The target was an HTH cro/C1-type domain-containing protein: MSIFAKRLKEARQDMGWSQERLGIEIGLEEASASTRMNRYELGKRAPNCDLVQRIAMVLDLPVSYFYAASDEEALLLVMFHRMNAVERQKVMETVRALSVH

The starting antibody Fv, with heavy (H:) and light (L:) chains each numbered sequentially, was: VH: QVQLVQSGAEVKKPGASVKVSCKASGYNITDDYMNWMRQAPGQGLEWMGWINPARGNATYADKFQGRVTFTLDTSISTAYMELSRLRSDDTAVYYCARARFAGTLYGYLDIWGQGTLVTVSS VL: DVVMTQSPLSLPVTLGQPASISCRSSQSHGLFKDLNFVHWYLQKPGQSPQLLIYEASNRASGVPDRFSGSGSGTDFTLKISRVEAEDVGVYYCMQGMRLPLTFGQGTKLEIK

A model of the two together, with the target as the first chain:
Amino acid sequence: MSIFAKRLKEARQDMGWSQERLGIEIGLEEASASTRMNRYELGKRAPNCDLVQRIAMVLDLPVSYFYAASDEEALLLVMFHRMNAVERQKVMETVRALSVH
Amino acid sequence: QVQLVQSGAEVKKPGASVKVSCKASGYNITDDYMNWMRQAPGQGLEWMGWINPARGNATYADKFQGRVTFTLDTSISTAYMELSRLRSDDTAVYYCARARFAGTLYGYLDIWGQGTLVTVSS
Amino acid sequence: DVVMTQSPLSLPVTLGQPASISCRSSQSHGLFKDLNFVHWYLQKPGQSPQLLIYEASNRASGVPDRFSGSGSGTDFTLKISRVEAEDVGVYYCMQGMRLPLTFGQGTKLEIK
């Protein structure tokens, strides 16, 4: 299963949404929403960039989340997305300080 | 001091709408997600959804989808919850609360408003 | 939806004695396995809920150290080492693992 498919399924389940509900929310036709979303979650098709951006917007996640290879990296990306500007600056300062050995 | 102050109690008839306000002080409401909960008399707490202050988009629990709208007016530091097509089982105390996300994806609620009683009766 | 099951639902306690409230989730984790996703609130009579414990074990600001939380996976516990009169109210656990956010049924603590 592709990393995108894994991340998509996990994020949809965390929202408590069915595949049909998510497909409708991102603008897929109601008649095909469940089937198309299922193909994406099985890794049988990759959504195009425009659709990925819409998925990310609807799930309130950064696009980069869907391509994070490790769970730790994915968690960091989501946490940073949820932060305000002051918190993000503190994170960047901390990371910079730690990377200077 | 961080504080959330809600609008006063409301009495409504079935089929009407109600709009509850939640005024923030001591922090910038664009900094943190605002959540809405309700509590029916003698019952537990129910999450209704939240609004993302950065994007202005809301996420609603399935039960309320299509009947509830969350908005922000940042110029007066106030969040709003509007619930339409009221029924008698919508009688509850409605709460706003600020979310924190330390170590969780969907947060915990550190500061709550005082609650707004909405009574729906014919 | 994640179901949060509290036990007991009614908790009469003698003043000065310990109290323990359990909370069990129907799922062991959300998106990330390592997160503690359970939070505890106290609703005193006639008041709005207030945060006691976040992320299973961290006391919120101003919460006395007689309150402690523990647990992981599906099982979480709130303990009060010595119950005081001001501790009366309804205690709720909440999960922050998945949407919708869900609360336990509540545990009503009373002094007997």

All structures and binding effects described here were computed, not measured.

The first design was H:Y33V + L:F32H. H:Tyr33 had hydrogen-bonded to target Asp60 and touched Arg82, while L:Phe32 lay against target Asp71, Ala74 and Leu75. The pair was predicted to be neutral, so the starting antibody remained the reference, the best design so far. Neither new residue held a steady contact, but the binder shifted and H:Arg55 bonded to the target's Val58 backbone, perhaps compensating.

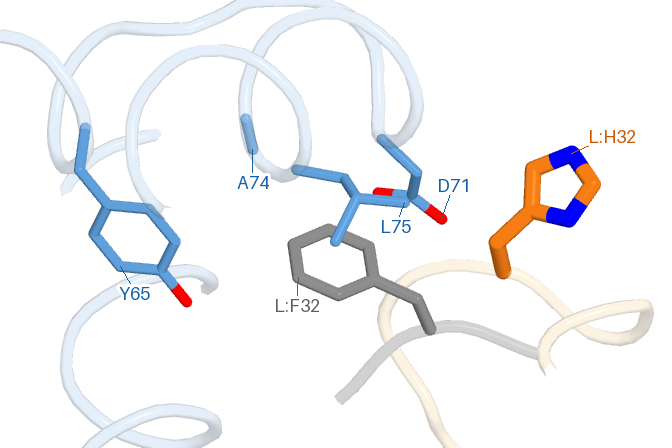
L:F32H is shown near target Asp71, Ala74 and Leu75, with the old side chain gray, the new one orange and target residues blue. Dashes in these pictures mark polar contacts in a single prediction; some don't hold up in repeat predictions, and the text doesn't count them.

In H:N57Y + L:L31H, the asparagine had grazed target Met57, and the leucine had touched target Glu10 and Tyr65 while its backbone bonded to Asp14. Predicted affinity rose, and this became the reference. H:Tyr57 rested on target Val58, and L:His31 touched target Glu10 and hydrogen-bonded to Asp14. Either better hydrophobic cover or a polar partner for the acidic patch could have helped.

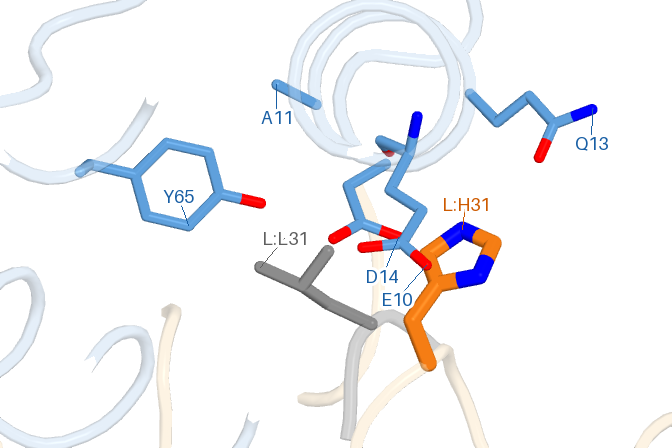
L:L31H is shown with target Glu10, Gln13, Asp14 and Tyr65.

H:Y106F + L:L99G changed a tyrosine lying on target Asp14 and a leucine that touched target Met15 and bonded to Asp14, backbone to backbone. The design outperformed the reference in silico and replaced it. L:Gly99 kept the backbone bond, while H:Phe106 reached both target residues. Removing the leucine may have made room for the ring beside the methionine.

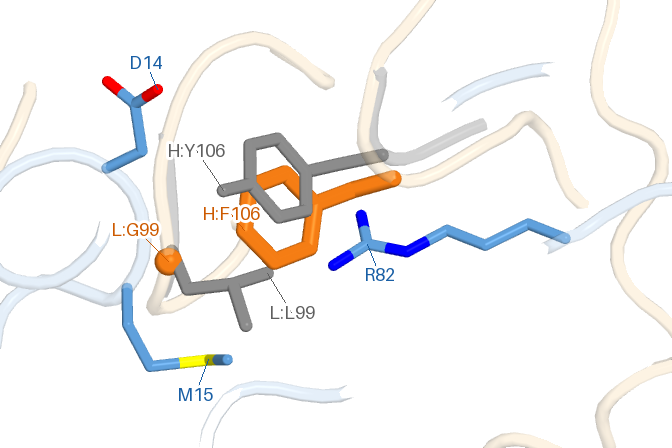
L:L99G and H:Y106F are shown with target Asp14, Met15 and Arg82.

Next came H:Y57R + H:G103S. The tyrosine had by then covered target Met57 and Val58, and the glycine had brushed target Met79. Predicted affinity held level, and neither change was kept. Both replacements made the same contacts as before, suggesting that arginine's aliphatic stem could stand in for the ring.

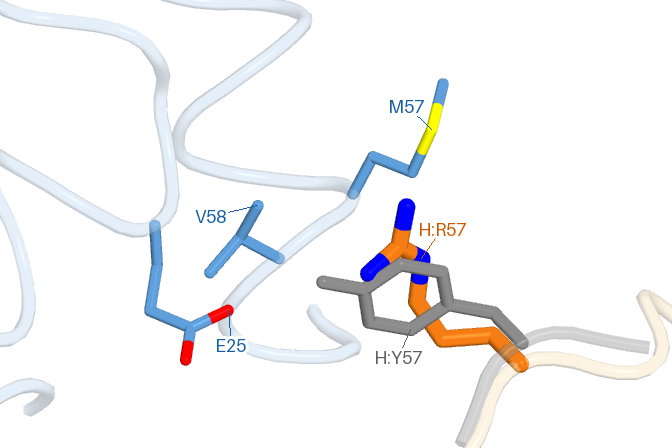
H:Y57R is shown with target Glu25, Met57 and Val58.

H:W50G + L:F32L removed a tryptophan beside target Arg82 and replaced the ring on target Asp71, Ala74 and Leu75. The pair was computed to be unfavorable and was dropped. L:Leu32 preserved the ring's contacts, but H:Gly50 had no steady partner, H:Tyr33 left target Arg82, and H:Leu105 left target Val78. The bulky tryptophan may have supported its neighbors.

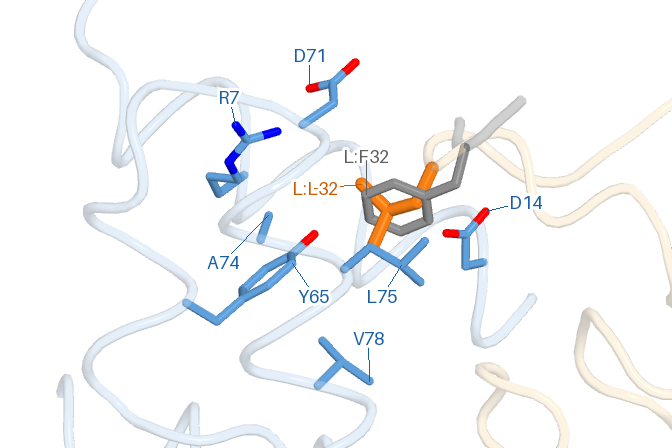
L:F32L is shown with target Asp71, Ala74 and Leu75.

In L:H31I + L:G99L, the histidine had touched target Glu10 and hydrogen-bonded to Gln13 and Asp14, while the glycine offered only its backbone bond. The predicted effect was neutral, and the reference stood. L:Ile31 met target Glu10 and Asp71, and L:Leu99 took over target Met15 from H:Phe106. A new hydrogen bond from L:His29 to target Asp14 possibly offset the lost ones.

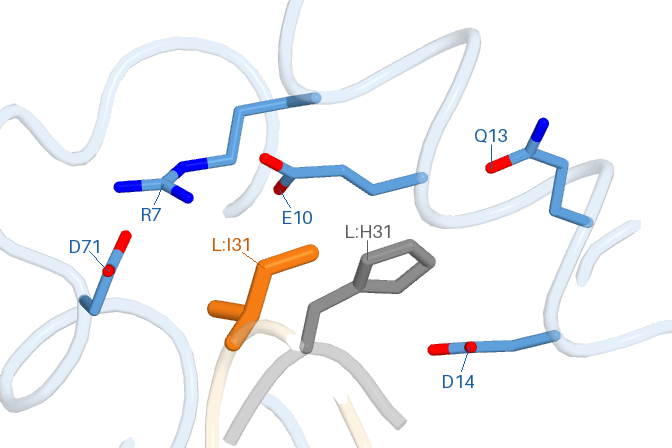
L:H31I is shown with target Glu10, Gln13, Asp14 and Asp71.

H:Y57R + L:H31I again replaced the tyrosine on target Met57 and Val58 and the histidine bonded to target Gln13 and Asp14. It roughly matched the reference in silico and was not adopted. H:Arg57 kept the packing and added a salt bridge to target Glu25, with no net benefit. L:His29 once more bonded to target Asp14, consistent with the same compensation.

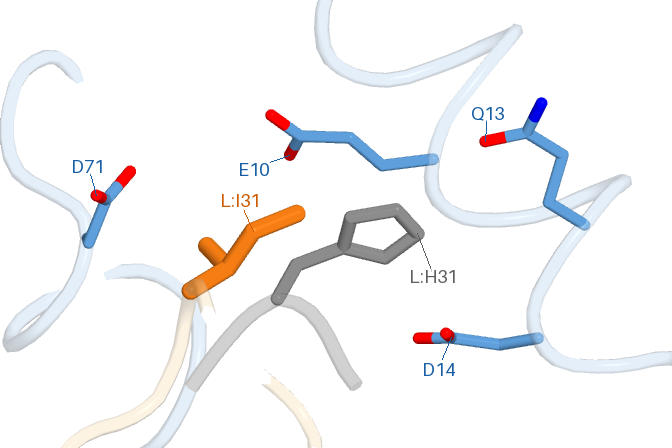
L:H31I is shown amid target Glu10, Gln13, Asp14 and Asp71.

H:Y33W + L:L35F enlarged the tyrosine at target Asp60 and Arg82 and a leucine on target Leu75. Predicted affinity fell, so the reference stayed. L:Phe35 remained on target Leu75, while H:Trp33 touched target Met15 and Arg82 but lost Asp60. H:Tyr60 and H:Asp62 also lost their bonds to target Arg21, so the added bulk may have disturbed the wider fit.

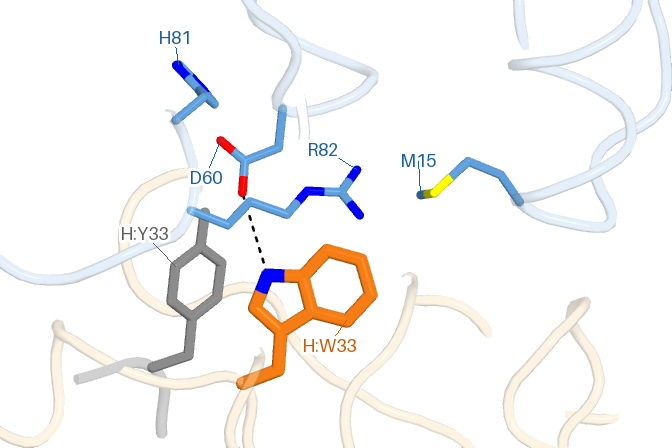
H:Y33W is shown with target Met15, Asp60 and Arg82.

H:Y57V + L:R98Q exchanged the tyrosine over target Met57 and Val58 and an arginine salt-bridged to target Asp14. This was predicted to be neutral and was set aside. H:Val57 retained target Met57, and L:Gln98 lay on target Asp14 while bonding to the Gln13 backbone. The positive charge seemed dispensable when another polar contact took its place.

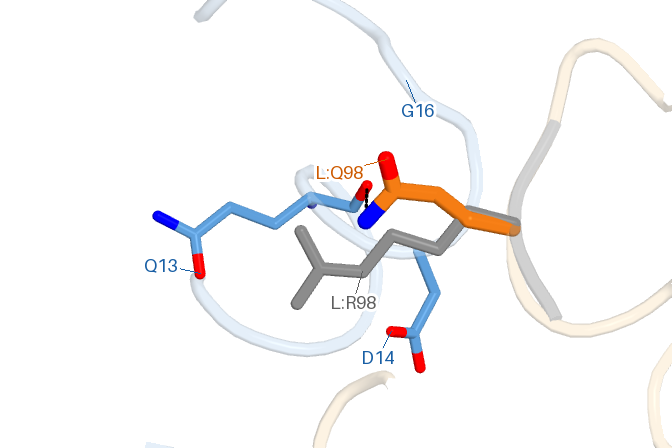
L:R98Q is shown with target Gln13, Asp14 and Gly16.

L:R98S + L:G99V altered neighbors that held target Asp14 by a salt bridge and a backbone bond, respectively. The design underperformed in silico and was discarded. L:Ser98 still touched the aspartate but replaced the bridge with no polar bond. L:Val99 kept the backbone bond and met target Met15, which H:Phe106 lost. Since leucine had been tolerated there, either the serine or valine's branching near the backbone was a plausible cause.

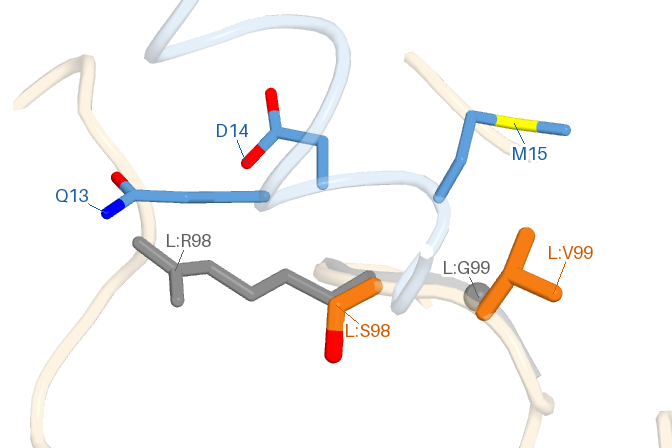
L:G99V and L:R98S are shown with target Gln13, Asp14 and Met15.

In H:F101M + L:A56V, the phenylalanine had leaned on target Arg82, and the alanine had no lasting target contact. The predicted effect was positive, making this the reference. H:Met101 stayed on target Arg82, and L:Val56 remained off the interface. L:His31 added a backbone bond to target Asp14, whereas H:Phe106 loosened from target Asp14 and Met15, and L:Phe32 from target Asp71. These contacts did not clearly explain the gain.

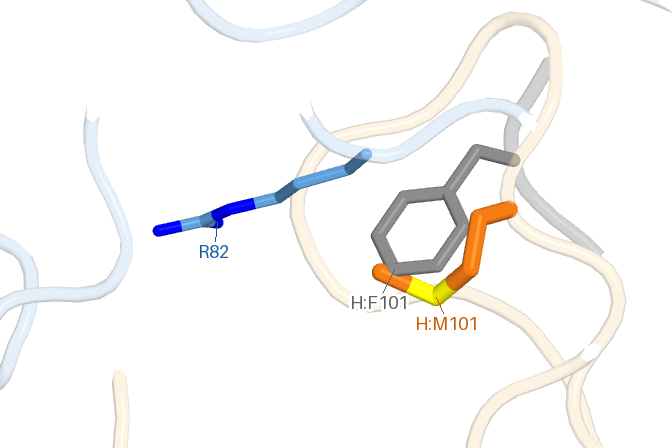
H:F101M is shown with target Arg82.

H:Y57F + L:H31L removed the hydroxyl from the ring on target Met57 and Val58 and reverted the histidine bonded to target Gln13 and Asp14. Predicted affinity fell sharply, and both changes were dropped. H:Phe57 kept its packing. L:Leu31 touched target Glu10, Asp14 and Tyr65 and retained the backbone bond, but the side-chain bonds vanished. Unlike with isoleucine, L:His29 gained no substitute bond, which may explain the difference.

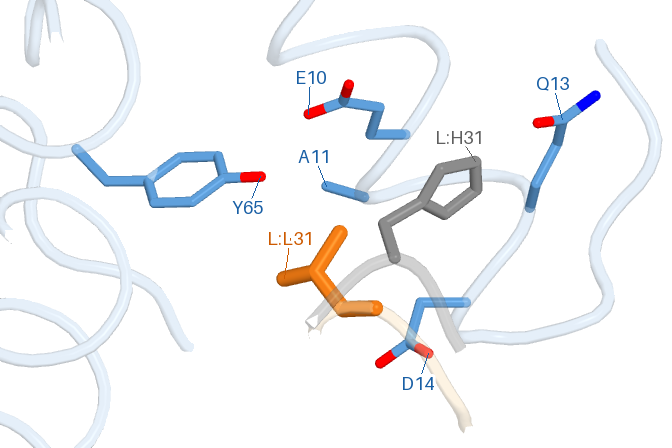
L:H31L is shown with target Glu10, Gln13, Asp14 and Tyr65.

H:Y33Q + L:F32W changed the rings at target Asp60 and Arg82 and at target Ala74 and Leu75. It was computed to be strongly unfavorable, leaving the reference in place. H:Gln33 bonded to target Asp60 without the tyrosine's packing, while L:Trp32 spread onto target Tyr65 and Asp71 and bonded to Asp14. Elsewhere, bonds to target Asn84 from H:Asp32 and to target Glu25 from H:Gln65 disappeared, so local gains may have cost the overall fit.

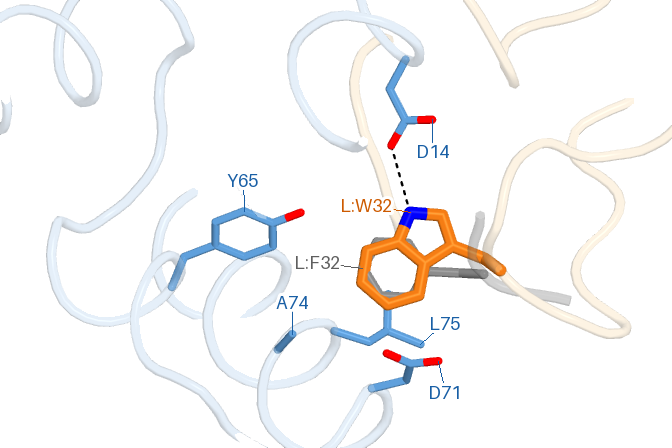
L:F32W is shown with target Asp14, Tyr65, Asp71, Ala74 and Leu75.

In H:T104S + L:H31F, the threonine had skimmed target Met79, and the histidine had engaged target Glu10, Gln13 and Asp14. The design underperformed by a wide margin in silico and was not kept. H:Ser104 made no steady contact, and L:Phe31 touched only target Glu10. A ring unable to form histidine's hydrogen bonds probably suited this polar patch poorly.

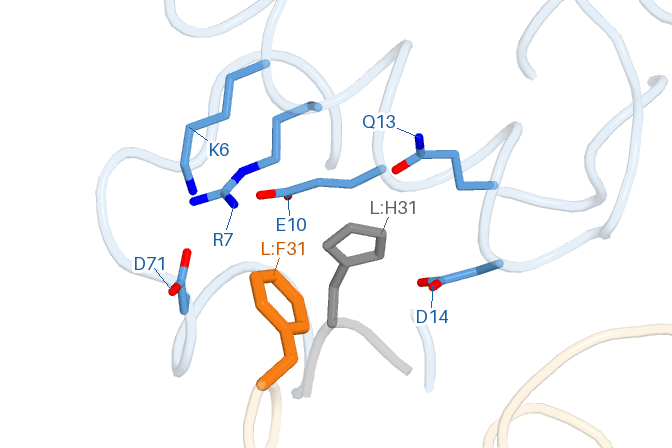
L:H31F is shown with target Glu10, Gln13 and Asp14.

H:Y57L + L:F32I put aliphatic side chains where rings had covered target Met57 and Val58, and target Ala74 and Leu75. The pair was predicted to be highly deleterious and was dropped. H:Leu57 kept only target Val58, and L:Ile32 met target Asp71 and Leu75. The binder shifted, and H:Tyr33 lost its packing against target Asp60 and Arg82. Each ring had been replaced in a neutral design, so this particular rearrangement may have mattered more than aromaticity.

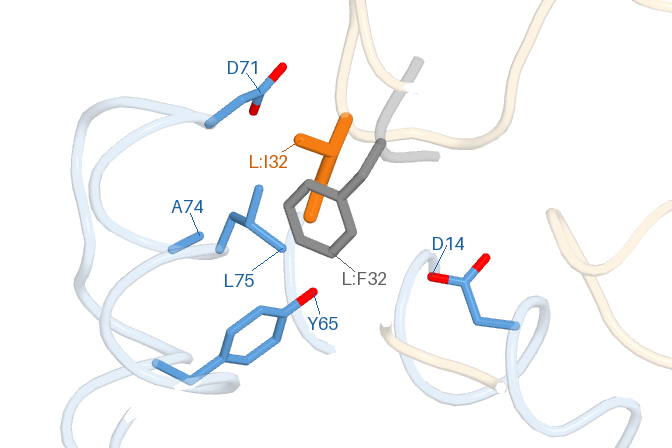
L:F32I is shown with target Asp71, Ala74 and Leu75.

In H:R55H + H:F106Y, the arginine had touched target Met57, salt-bridged to Asp60 and hydrogen-bonded to His81, while the phenylalanine only grazed the target. The predicted effect was negative, and the reference held. H:His55 kept just target Met57, and H:Tyr106 bonded to the target's Asp14 backbone. Histidine, shorter and mostly uncharged, probably could not replace arginine's polar contacts.

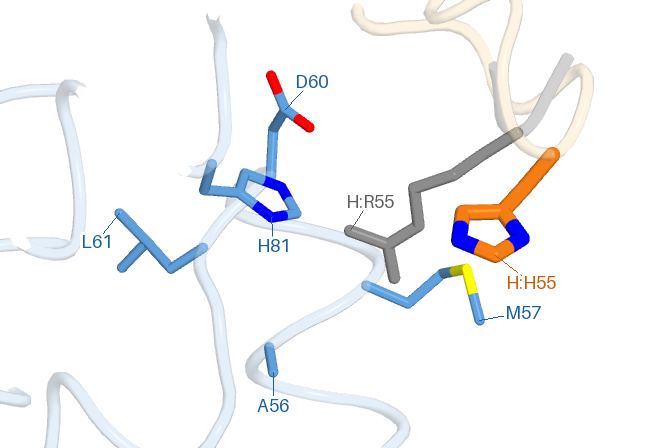
H:R55H is shown with target Met57, Asp60 and His81.

The best design overall carried H:N57Y + H:F101M + H:Y106F + L:L31H + L:A56V + L:L99G. It far outperformed the start in silico, with moderate confidence in its modelled interface: VH: QVQLVQSGAEVKKPGASVKVSCKASGYNITDDYMNWMRQAPGQGLEWMGWINPARGYATYADKFQGRVTFTLDTSISTAYMELSRLRSDDTAVYYCARARMAGTLFGYLDIWGQGTLVTVSS VL: DVVMTQSPLSLPVTLGQPASISCRSSQSHGHFKDLNFVHWYLQKPGQSPQLLIYEVSNRASGVPDRFSGSGSGTDFTLKISRVEAEDVGVYYCMQGMRGPLTFGQGTKLEIK

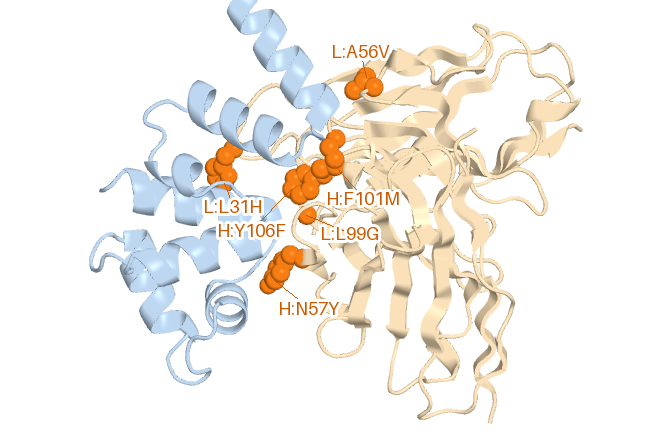
The final complex is shown with the target pale blue, the binder pale orange and side chains that differ from the start as orange spheres.

The predictions favored hydrogen-bonding partners for the target patch of Glu10, Gln13 and Asp14, supplied by L:His31 and the backbone of L:Gly99. They favored hydrophobic cover for target Ala74, Leu75 and Val78, from L:Phe32, L:Leu35 and H:Leu105. Target Asp60 was held by positively charged H:Arg55 with H:Tyr33 and H:Asn52, while H:Met101 lay against target Arg82. H:Tyr57 covered target Met57 and Val58, though arginine and valine were tolerated there. Salt bridges from H:Asp62 to target Arg21 and from H:Arg100 to target Glu87 were present but never probed directly.

The predictions disfavored designs that lost the hydrogen bonds of L:His31 or the salt bridge of L:Arg98 without a substitute, shortened H:Arg55, removed the bulk of H:Trp50, or put tryptophan in place of H:Tyr33 or L:Phe32. Because changes always came in pairs, each of these single-residue preferences remained an inference.